The target, a secreted protein or possibly one domain of it, has the sequence: MDYKALFWDVYLWTQQVNEAAARHGMQSPDFWQWVADSTGAICCKYNDHRLAIKQMLMMIEWLEEVYEQQRGRG

The starting design, an 81-residue minibinder, has the sequence: SELEELLSILEEVAEEVGSPEAKRQLAIIREAGARIPDPLALLLTSPIDDYRSGEASAAEAARQLENVLGVLVRRVALRNQ

Predicted starting complex, target first:
């Protein structure tokens, strides 16, 4: 497992998610498709190694919490 | 229920686009009884809409669907450990 490569990929991904959220909006299916595509690509790159999966799912769960908070504000 | 209706539609689309992987993923999700957070539920309709409107090919719809379902299947797999 190349840990430096994985954490570098996750770091770059955090920058990309900010750009995707600005472009699509978090309420848009296009944003969540990008999230699914990009996180799946990282998981696959590392052969679904459990650490890679855990990192990406934690990030997705955080985005889901942000989404729910925005919706709850009305 | 709306979830069961969505899963039934997704199973039908997985058959139409020829994705054995999506069918396998859906079986895992249905057996686990996993709840689908709202943003992922909305996401699951996009490949359906794009394919049925002719905006996406069967191969593109299959890829999109498999990526979305992959999030849910990986989530189920981690819970079961």
């Amino acid at each position: 497992m190349d840990y430096k490569a994985l954490f570098w990929d996750v770091y770059l991904w955090t920058q990309q998610v900010n750009e995707a959220a600005a472009r699509h909006g978090m309420q848009s299916p296009d944003f969540w498709q990008w999230v699914a595509d990009s996180t799946g690509a990282i998981c696959c790159k590392y052969n679904d190694h459990r650490l890679a999966i855990k990192q990406m799912l934690m990030m997705i769960e955080w985005l889901e919490e942000v989404y729910e908070q925005q919706r709850g504000r009305g | 229920s709306e979830l069961e209706e969505l899963l039934s539609i997704l199973e039908e689309v997985a058959e139409e686009v020829g994705s054995p992987e999506a069918k396998r993923q859906l079986a895992i999700i249905r057996e686990a009884g996993a709840r689908i957070p709202d943003p992922l539920a909305l996401l699951l309709t996009s490949p359906i809409d794009d394919y049925r409107s002719g905006e996406a090919s069967a191969a593109e719809a299959a890829r999109q669907l498999e990526n979305v379902l992959g999030v849910l299947v990986r989530r189920v797999a981690l819970r079961n450990q």

The site on the target is mostly helical. Its nonpolar and aromatic residues include P29, W32, A36, I53, L57, I60 and Y67, and they lie among the acidic D30, D37, D48, E64 and E68 and the basic R50 and K54. The binder meets this surface mainly with its third and fourth helices. All complexes and binding outcomes here are computed, not measured. Each round alters the best design so far, called the parent.

Round 1 combines S46E in the third helix with L78Y in the fourth. S46 grazes target P29, while L78 rests against target I53, K54 and L57. Against the parent, the pair likely loses on binding and is dropped. E46 sits more firmly on P29, and Y78 keeps K54 and L57 but gives up I53. The aromatic ring may fit this patch less well than leucine, although the two effects cannot be separated.

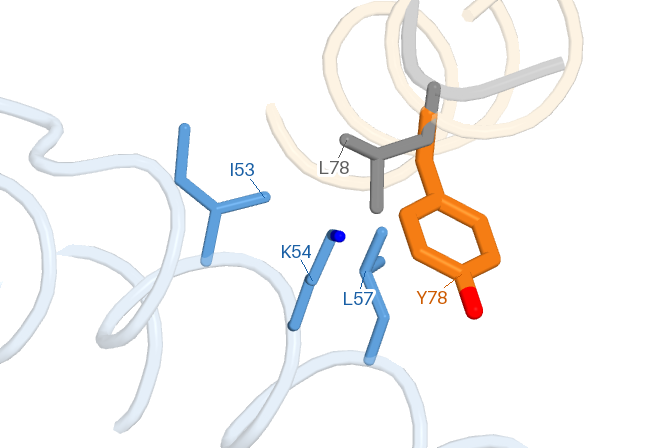
L78Y is shown with target I53, K54 and L57, with the old side chain in gray, the new one in orange and target residues in blue. Dashes in these pictures mark polar contacts in a single prediction; the text follows the consensus of the predictions, so the two can differ.

Round 2 pairs P39M with R74M. P39, early in the third helix, lies against target W32 and Y67. R74, in the fourth, touches target C43 and I53 and forms a salt bridge with target D48. Versus the parent, the variant is predicted to bind far worse. It cannot be placed reliably on the target, so its contacts are unknown. Methionine cannot replace the charge of R74, which is one plausible cause.

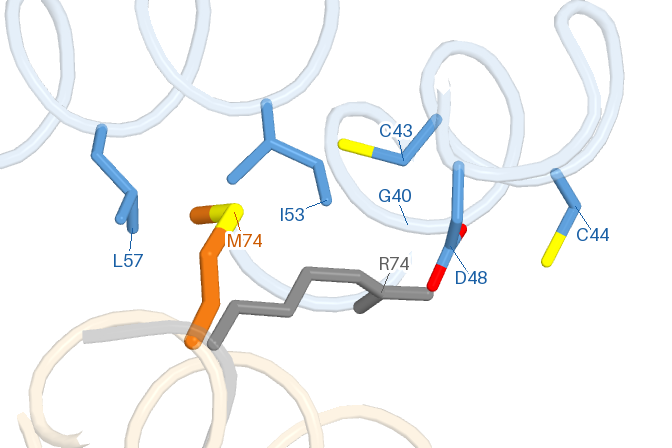
R74M is shown with target G40, C43, C44, D48, I53 and L57, with the variant laid onto the parent's pose.

Round 3 makes N67D and L78M, both in the fourth helix. N67 touches target A36 and hydrogen-bonds to target D37, and L78 covers target I53, K54 and L57. Relative to the parent, these changes make the modeled interaction much weaker. No dependable binding geometry emerges. Aspartate would put a negative charge beside D37 in place of a hydrogen-bond donor, a likely penalty, but L78M may also contribute.

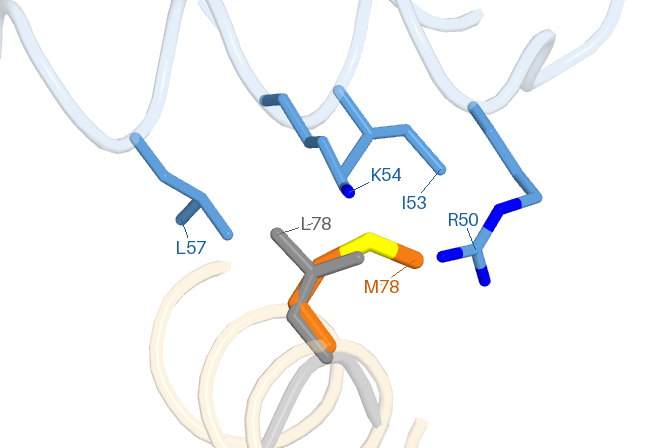
L78M is shown with target R50, I53, K54 and L57.

Round 4 tests R74T alone, replacing the arginine that reaches target C43, I53 and D48. Predicted binding goes down sharply, and the binder's placement is again uncertain. Threonine is short and neutral, while the methionine of round 2 is long and neutral. Both results fit the idea that this position needs a positive charge with enough reach to meet D48.

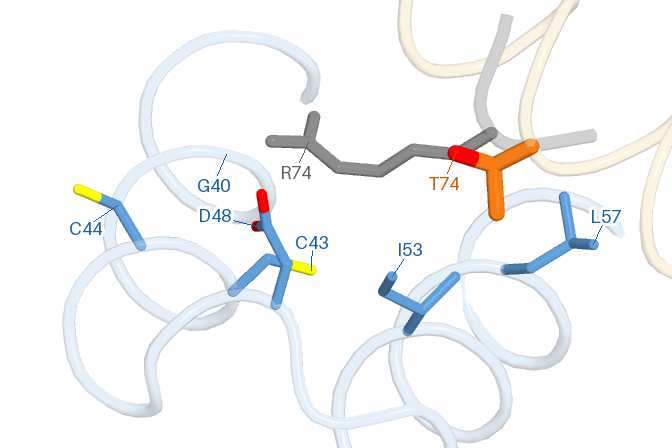
R74T is shown with target G40, C43, C44, D48, I53 and L57.

Round 5 applies P39L to the proline lying on target W32 and Y67. With this change, computed binding weakens, so the starting design remains the parent. The variant has no trustworthy pose, leaving no contacts to explain the loss.

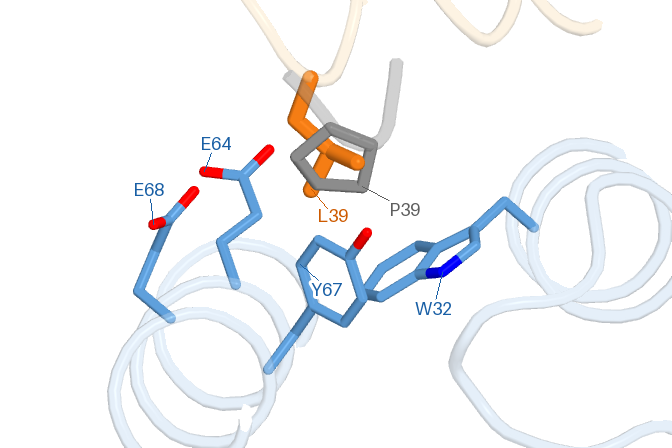
P39L is shown with target W32, E64, Y67 and E68.

Round 6 makes L43I in the third helix, where leucine touches target W32 and Q33. Against the parent, L43I likely wins on binding, and it is carried forward. I43 keeps W32 and trades Q33 for target P29. Isoleucine branches closer to the backbone, which may suit the nonpolar surface formed by the proline and tryptophan rings.

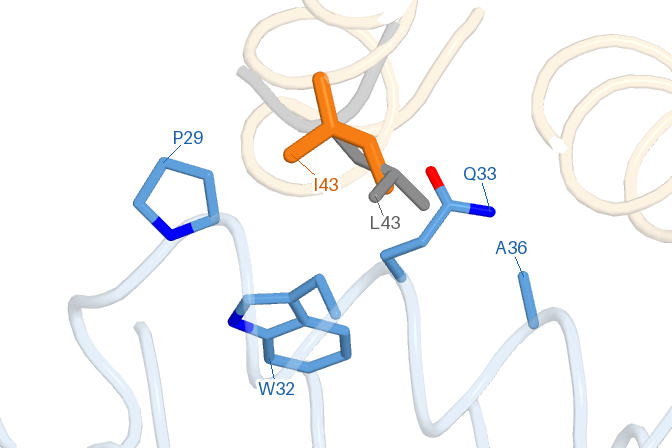
L43I is shown with target P29, W32, Q33 and A36.

Round 7 introduces P47R one turn further along the helix, where proline only brushes target Q33. The variant is predicted to bind far better and becomes the parent. R47 forms a salt bridge with target D30 and a hydrogen bond to Q33. Binder I43 now also meets Q33 and binder S46 settles on target P29, while binder D38 loses its salt bridge to target R71. The gain could come from the new polar contacts or from removing a proline, which interrupts backbone hydrogen bonding within a helix.

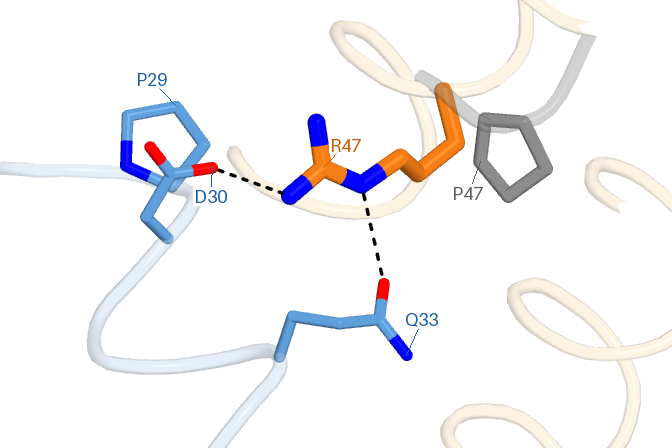
P47R is shown with target P29, D30 and Q33.

Round 8 tests L42N, at a third-helix position in marginal contact with target Q27, P29 and Y67. The change makes the modeled interaction neither stronger nor weaker and is not kept. N42 hydrogen-bonds to Y67, while binder P39 loses a contact it has with target E64 in the parent. A hydrogen bond at the rim may add little because it competes with water.

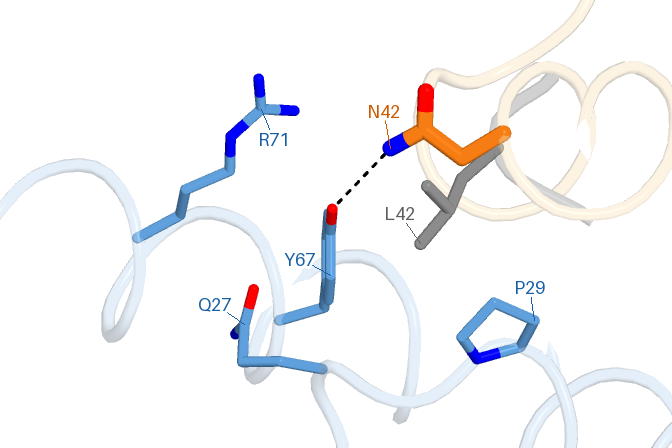
L42N is shown with target Q27, P29, Y67 and R71.

Round 9 makes V71E in the fourth helix, where valine sits against target A36 and I60. Predicted binding goes down. E71 still reaches I60 but leaves A36 and brings its charge close to target E64. Nearby contacts shift both ways: binder N67 also loses A36, for example, while binder D38 regains its salt bridge. An acid probably suits neither the nonpolar patch nor its acidic neighbor.

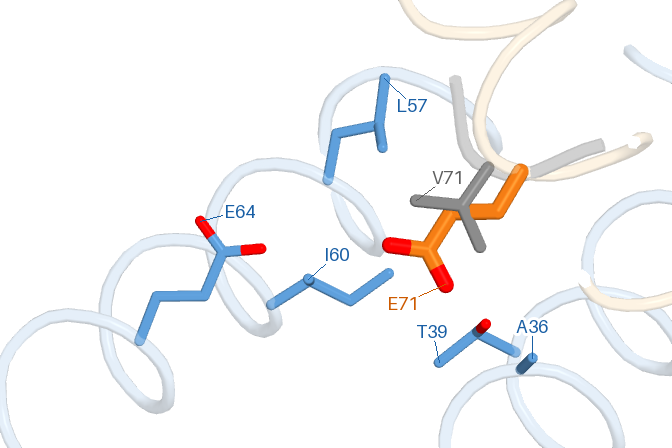
V71E is shown with target A36, T39, L57, I60 and E64.

Round 10 applies V68L to another fourth-helix valine resting on target A36. With the larger side chain, computed binding weakens. L68 keeps A36 and adds target Q33, and binder R75 gains target L57, but binder I43 loses Q33. Leucine may crowd the area where the third helix docks, so added contacts need not mean a better fit.

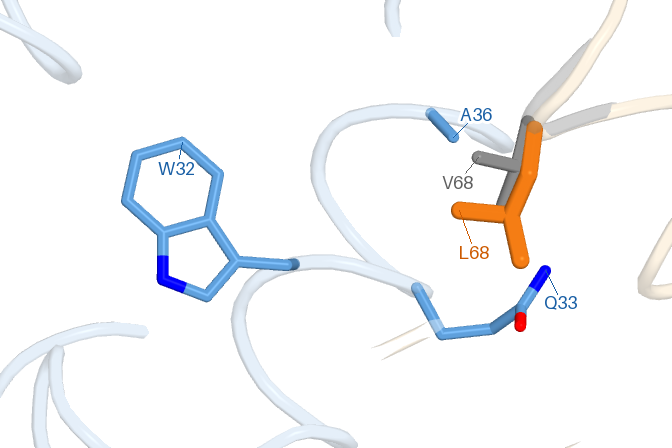
V68L is shown with target W32, Q33 and A36.

Round 11 introduces L40R in the third helix, where leucine lightly touches target W32 and E64. Against the parent, L40R likely loses on binding. R40 forms a salt bridge with E64, binder R75 forms one with target E61, and binder L78 gains a backbone hydrogen bond to target R50. However, binder P37 leaves E64, and binder I43 loses target P29 and Q33. The disturbed packing appears to cost more than the polar contacts return.

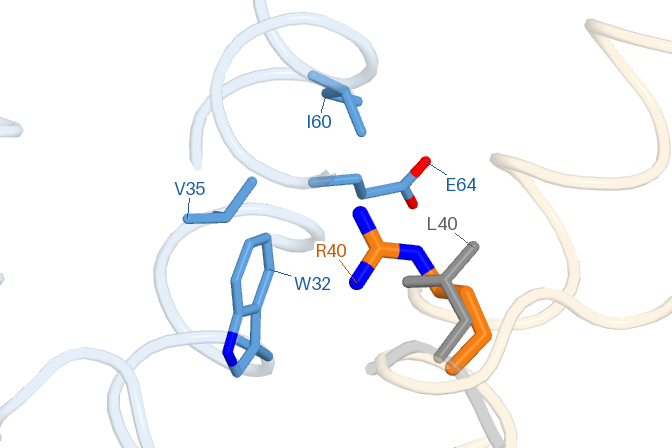
L40R is shown with target W32, V35, I60 and E64.

Round 12 combines L3R and I43V. L3, in the first helix, has no persistent contact with the target, whereas I43 touches target P29, W32 and Q33. Versus the parent, the variant is predicted to bind better, and both changes are carried forward. R3 stays off the interface, and V43 retains the same partners with a smaller side chain that still branches near the backbone. The contacts do not explain the gain, and neither change can be credited alone.

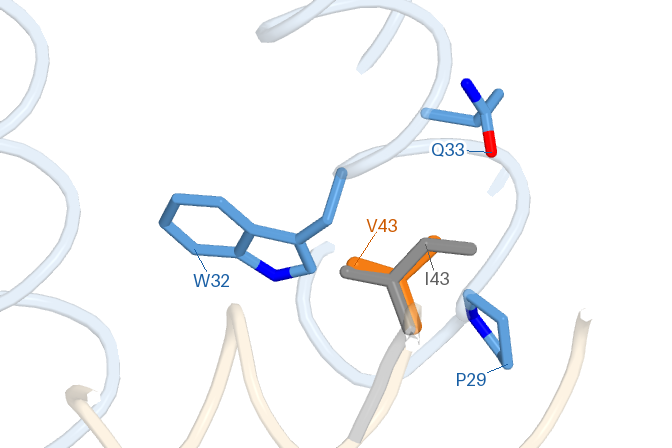
I43V is shown with target P29, W32 and Q33.

Round 13 makes R75D, reversing the charge of a fourth-helix residue that forms a salt bridge with target E64. Relative to the parent, the modeled interaction is neither stronger nor weaker, and arginine stays. D75 lacks the bridge and touches target L57 instead. This suggests that the charge of R75 matters much less than that of its neighbor R74.

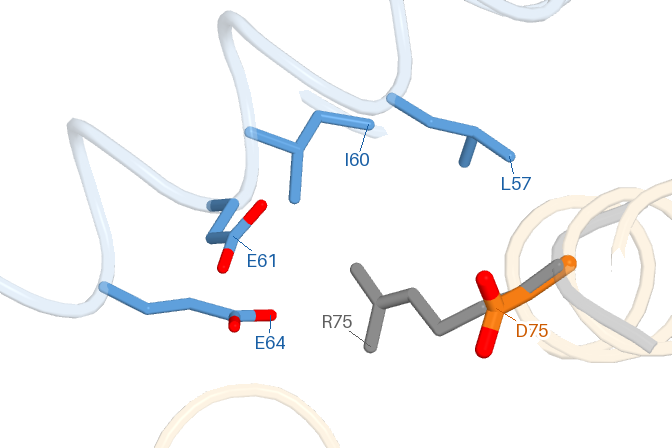
R75D is shown with target L57, I60, E61 and E64.

Round 14 pairs I9L in the first helix with E21T in the second, at positions that do not steadily touch the target. Predicted binding stays put, and the parent is retained. Neither new residue engages the target, which fits the outcome, although binder R47 picks up a contact with target Q33.

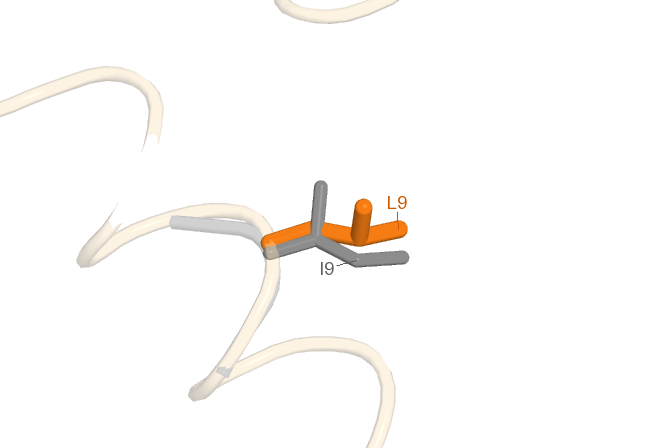
I9L is shown, with no target residue close enough to draw.

Round 15 tests P39S, where the parent's proline lies against target W32, E64 and Y67. With serine, computed binding holds steady, and the change is not adopted. S39 keeps both aromatic partners and loses E64. Serine, like proline, is common near the start of a helix, which may help it stand in here.

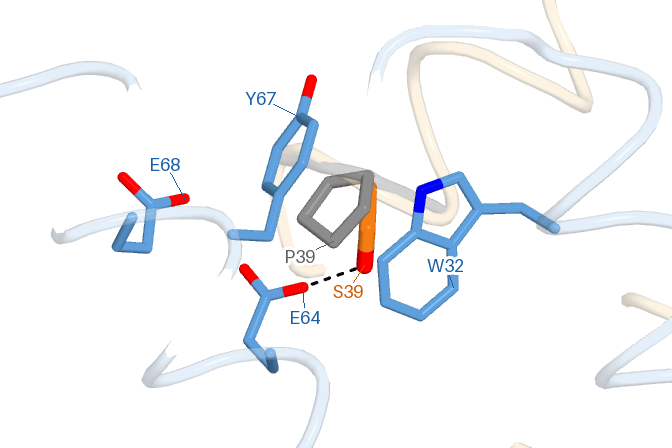
P39S is shown with target W32, E64, Y67 and E68.

Round 16 makes P39W at the same contact with target W32, E64 and Y67. Against the parent, it likely ties on binding, so proline stays. W39 keeps these partners and adds a hydrogen bond to E64. Binder D38 gains target R71, while binder P37 loses E64 and binder N67 loses target A36. Since both serine and tryptophan are tolerated, size alone does not explain the loss with leucine, which was tested on an earlier parent.

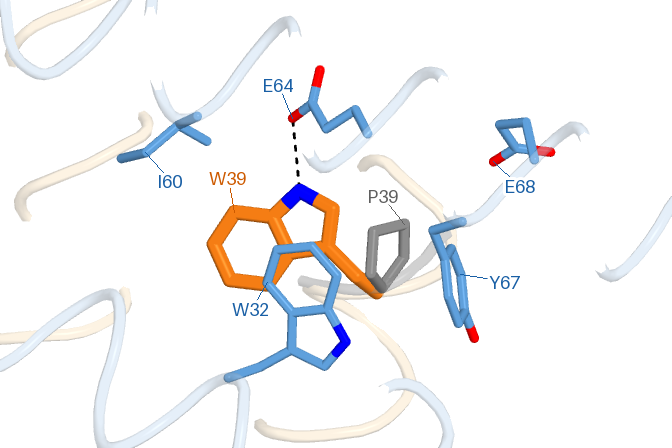
P39W is shown with target W32, I60, E64, Y67 and E68.

Round 17 applies R47I to the arginine paired with target D30. The variant is predicted to bind about as well as the parent and is not kept. I47 has no salt bridge and only skims target Q33. Because such different side chains perform alike, the large gain in round 7 probably owes more to removing proline than to pairing with D30.

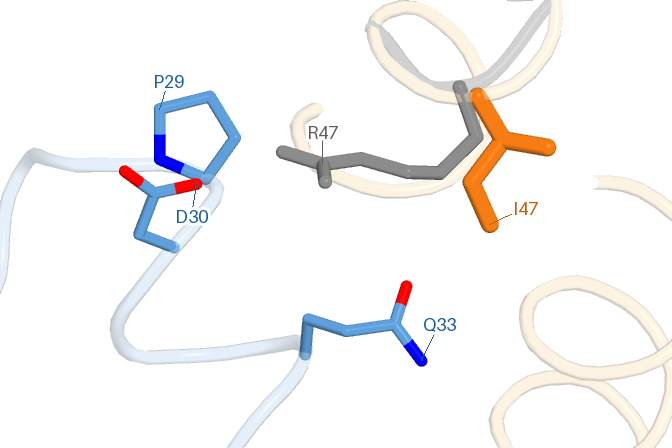
R47I is shown with target P29, D30 and Q33.

Round 18 introduces D38H at the start of the third helix, where aspartate lies against the like-charged target E68. Expected binding stays level, and the parent stands. H38 hydrogen-bonds to target Y67 and touches target R71, while binder P39 loses target E64. The apparent repulsion from E68 may be mild, or its relief may be offset by the lost packing.

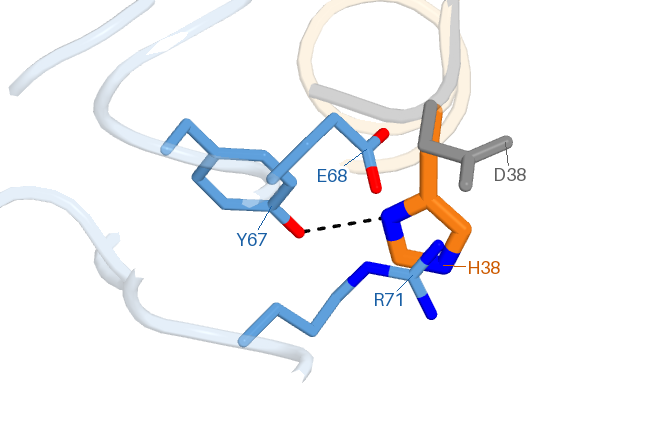
D38H is shown with target Y67, E68 and R71.

Round 19 combines S8D in the first helix with E21T in the second, and neither original residue has a lasting target contact. With these changes, predicted binding holds steady, and neither is kept. The new residues also remain off the interface, which probably accounts for the result.

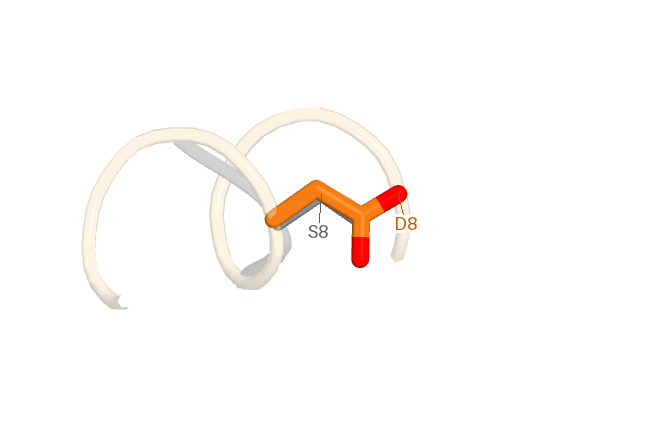
S8D is shown, with no target residue close enough to draw.

The best design overall comes from round 12. It carries L3R, L43V (by way of isoleucine) and P47R, has a confidently modeled interface, and is predicted to bind far better than the start.

Its sequence is: SEREELLSILEEVAEEVGSPEAKRQLAIIREAGARIPDPLALVLTSRIDDYRSGEASAAEAARQLENVLGVLVRRVALRNQ

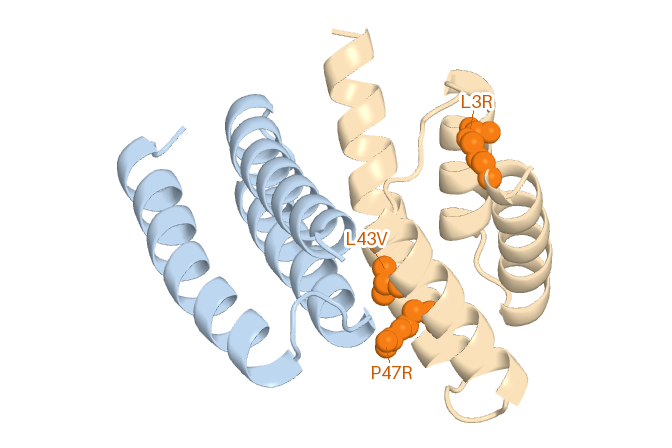
The final complex is shown with the target in pale blue, the binder in pale orange and the side chains that differ from the start as orange spheres.

For this target, the predictions favor two helices with close nonpolar packing and a few well-placed polar groups. On the binder's fourth helix, they favor arginine at 74, reaching target D48, and compact nonpolar valines at 68 and 71, over the target's A36 and I60 patch. A neutral hydrogen-bond donor at 67, facing target D37, and leucine at 78, on target I53, K54 and L57, also appear preferable, though that evidence comes from paired changes. On the third helix, they favor isoleucine or valine at 43, against target P29 and W32, and a replacement for proline at 47, where arginine and isoleucine serve about equally.

The predictions disfavor losing the arginine at binder position 74, placing an acid at 71 or possibly 67, enlarging 68 to leucine, and introducing arginine at 40 or leucine at 39. Binder positions 38, 42 and 75 tolerate the changes tried, and 39 accepts serine or tryptophan. A new salt bridge or hydrogen bond does not by itself improve predicted binding, particularly when it disturbs the packing around position 43.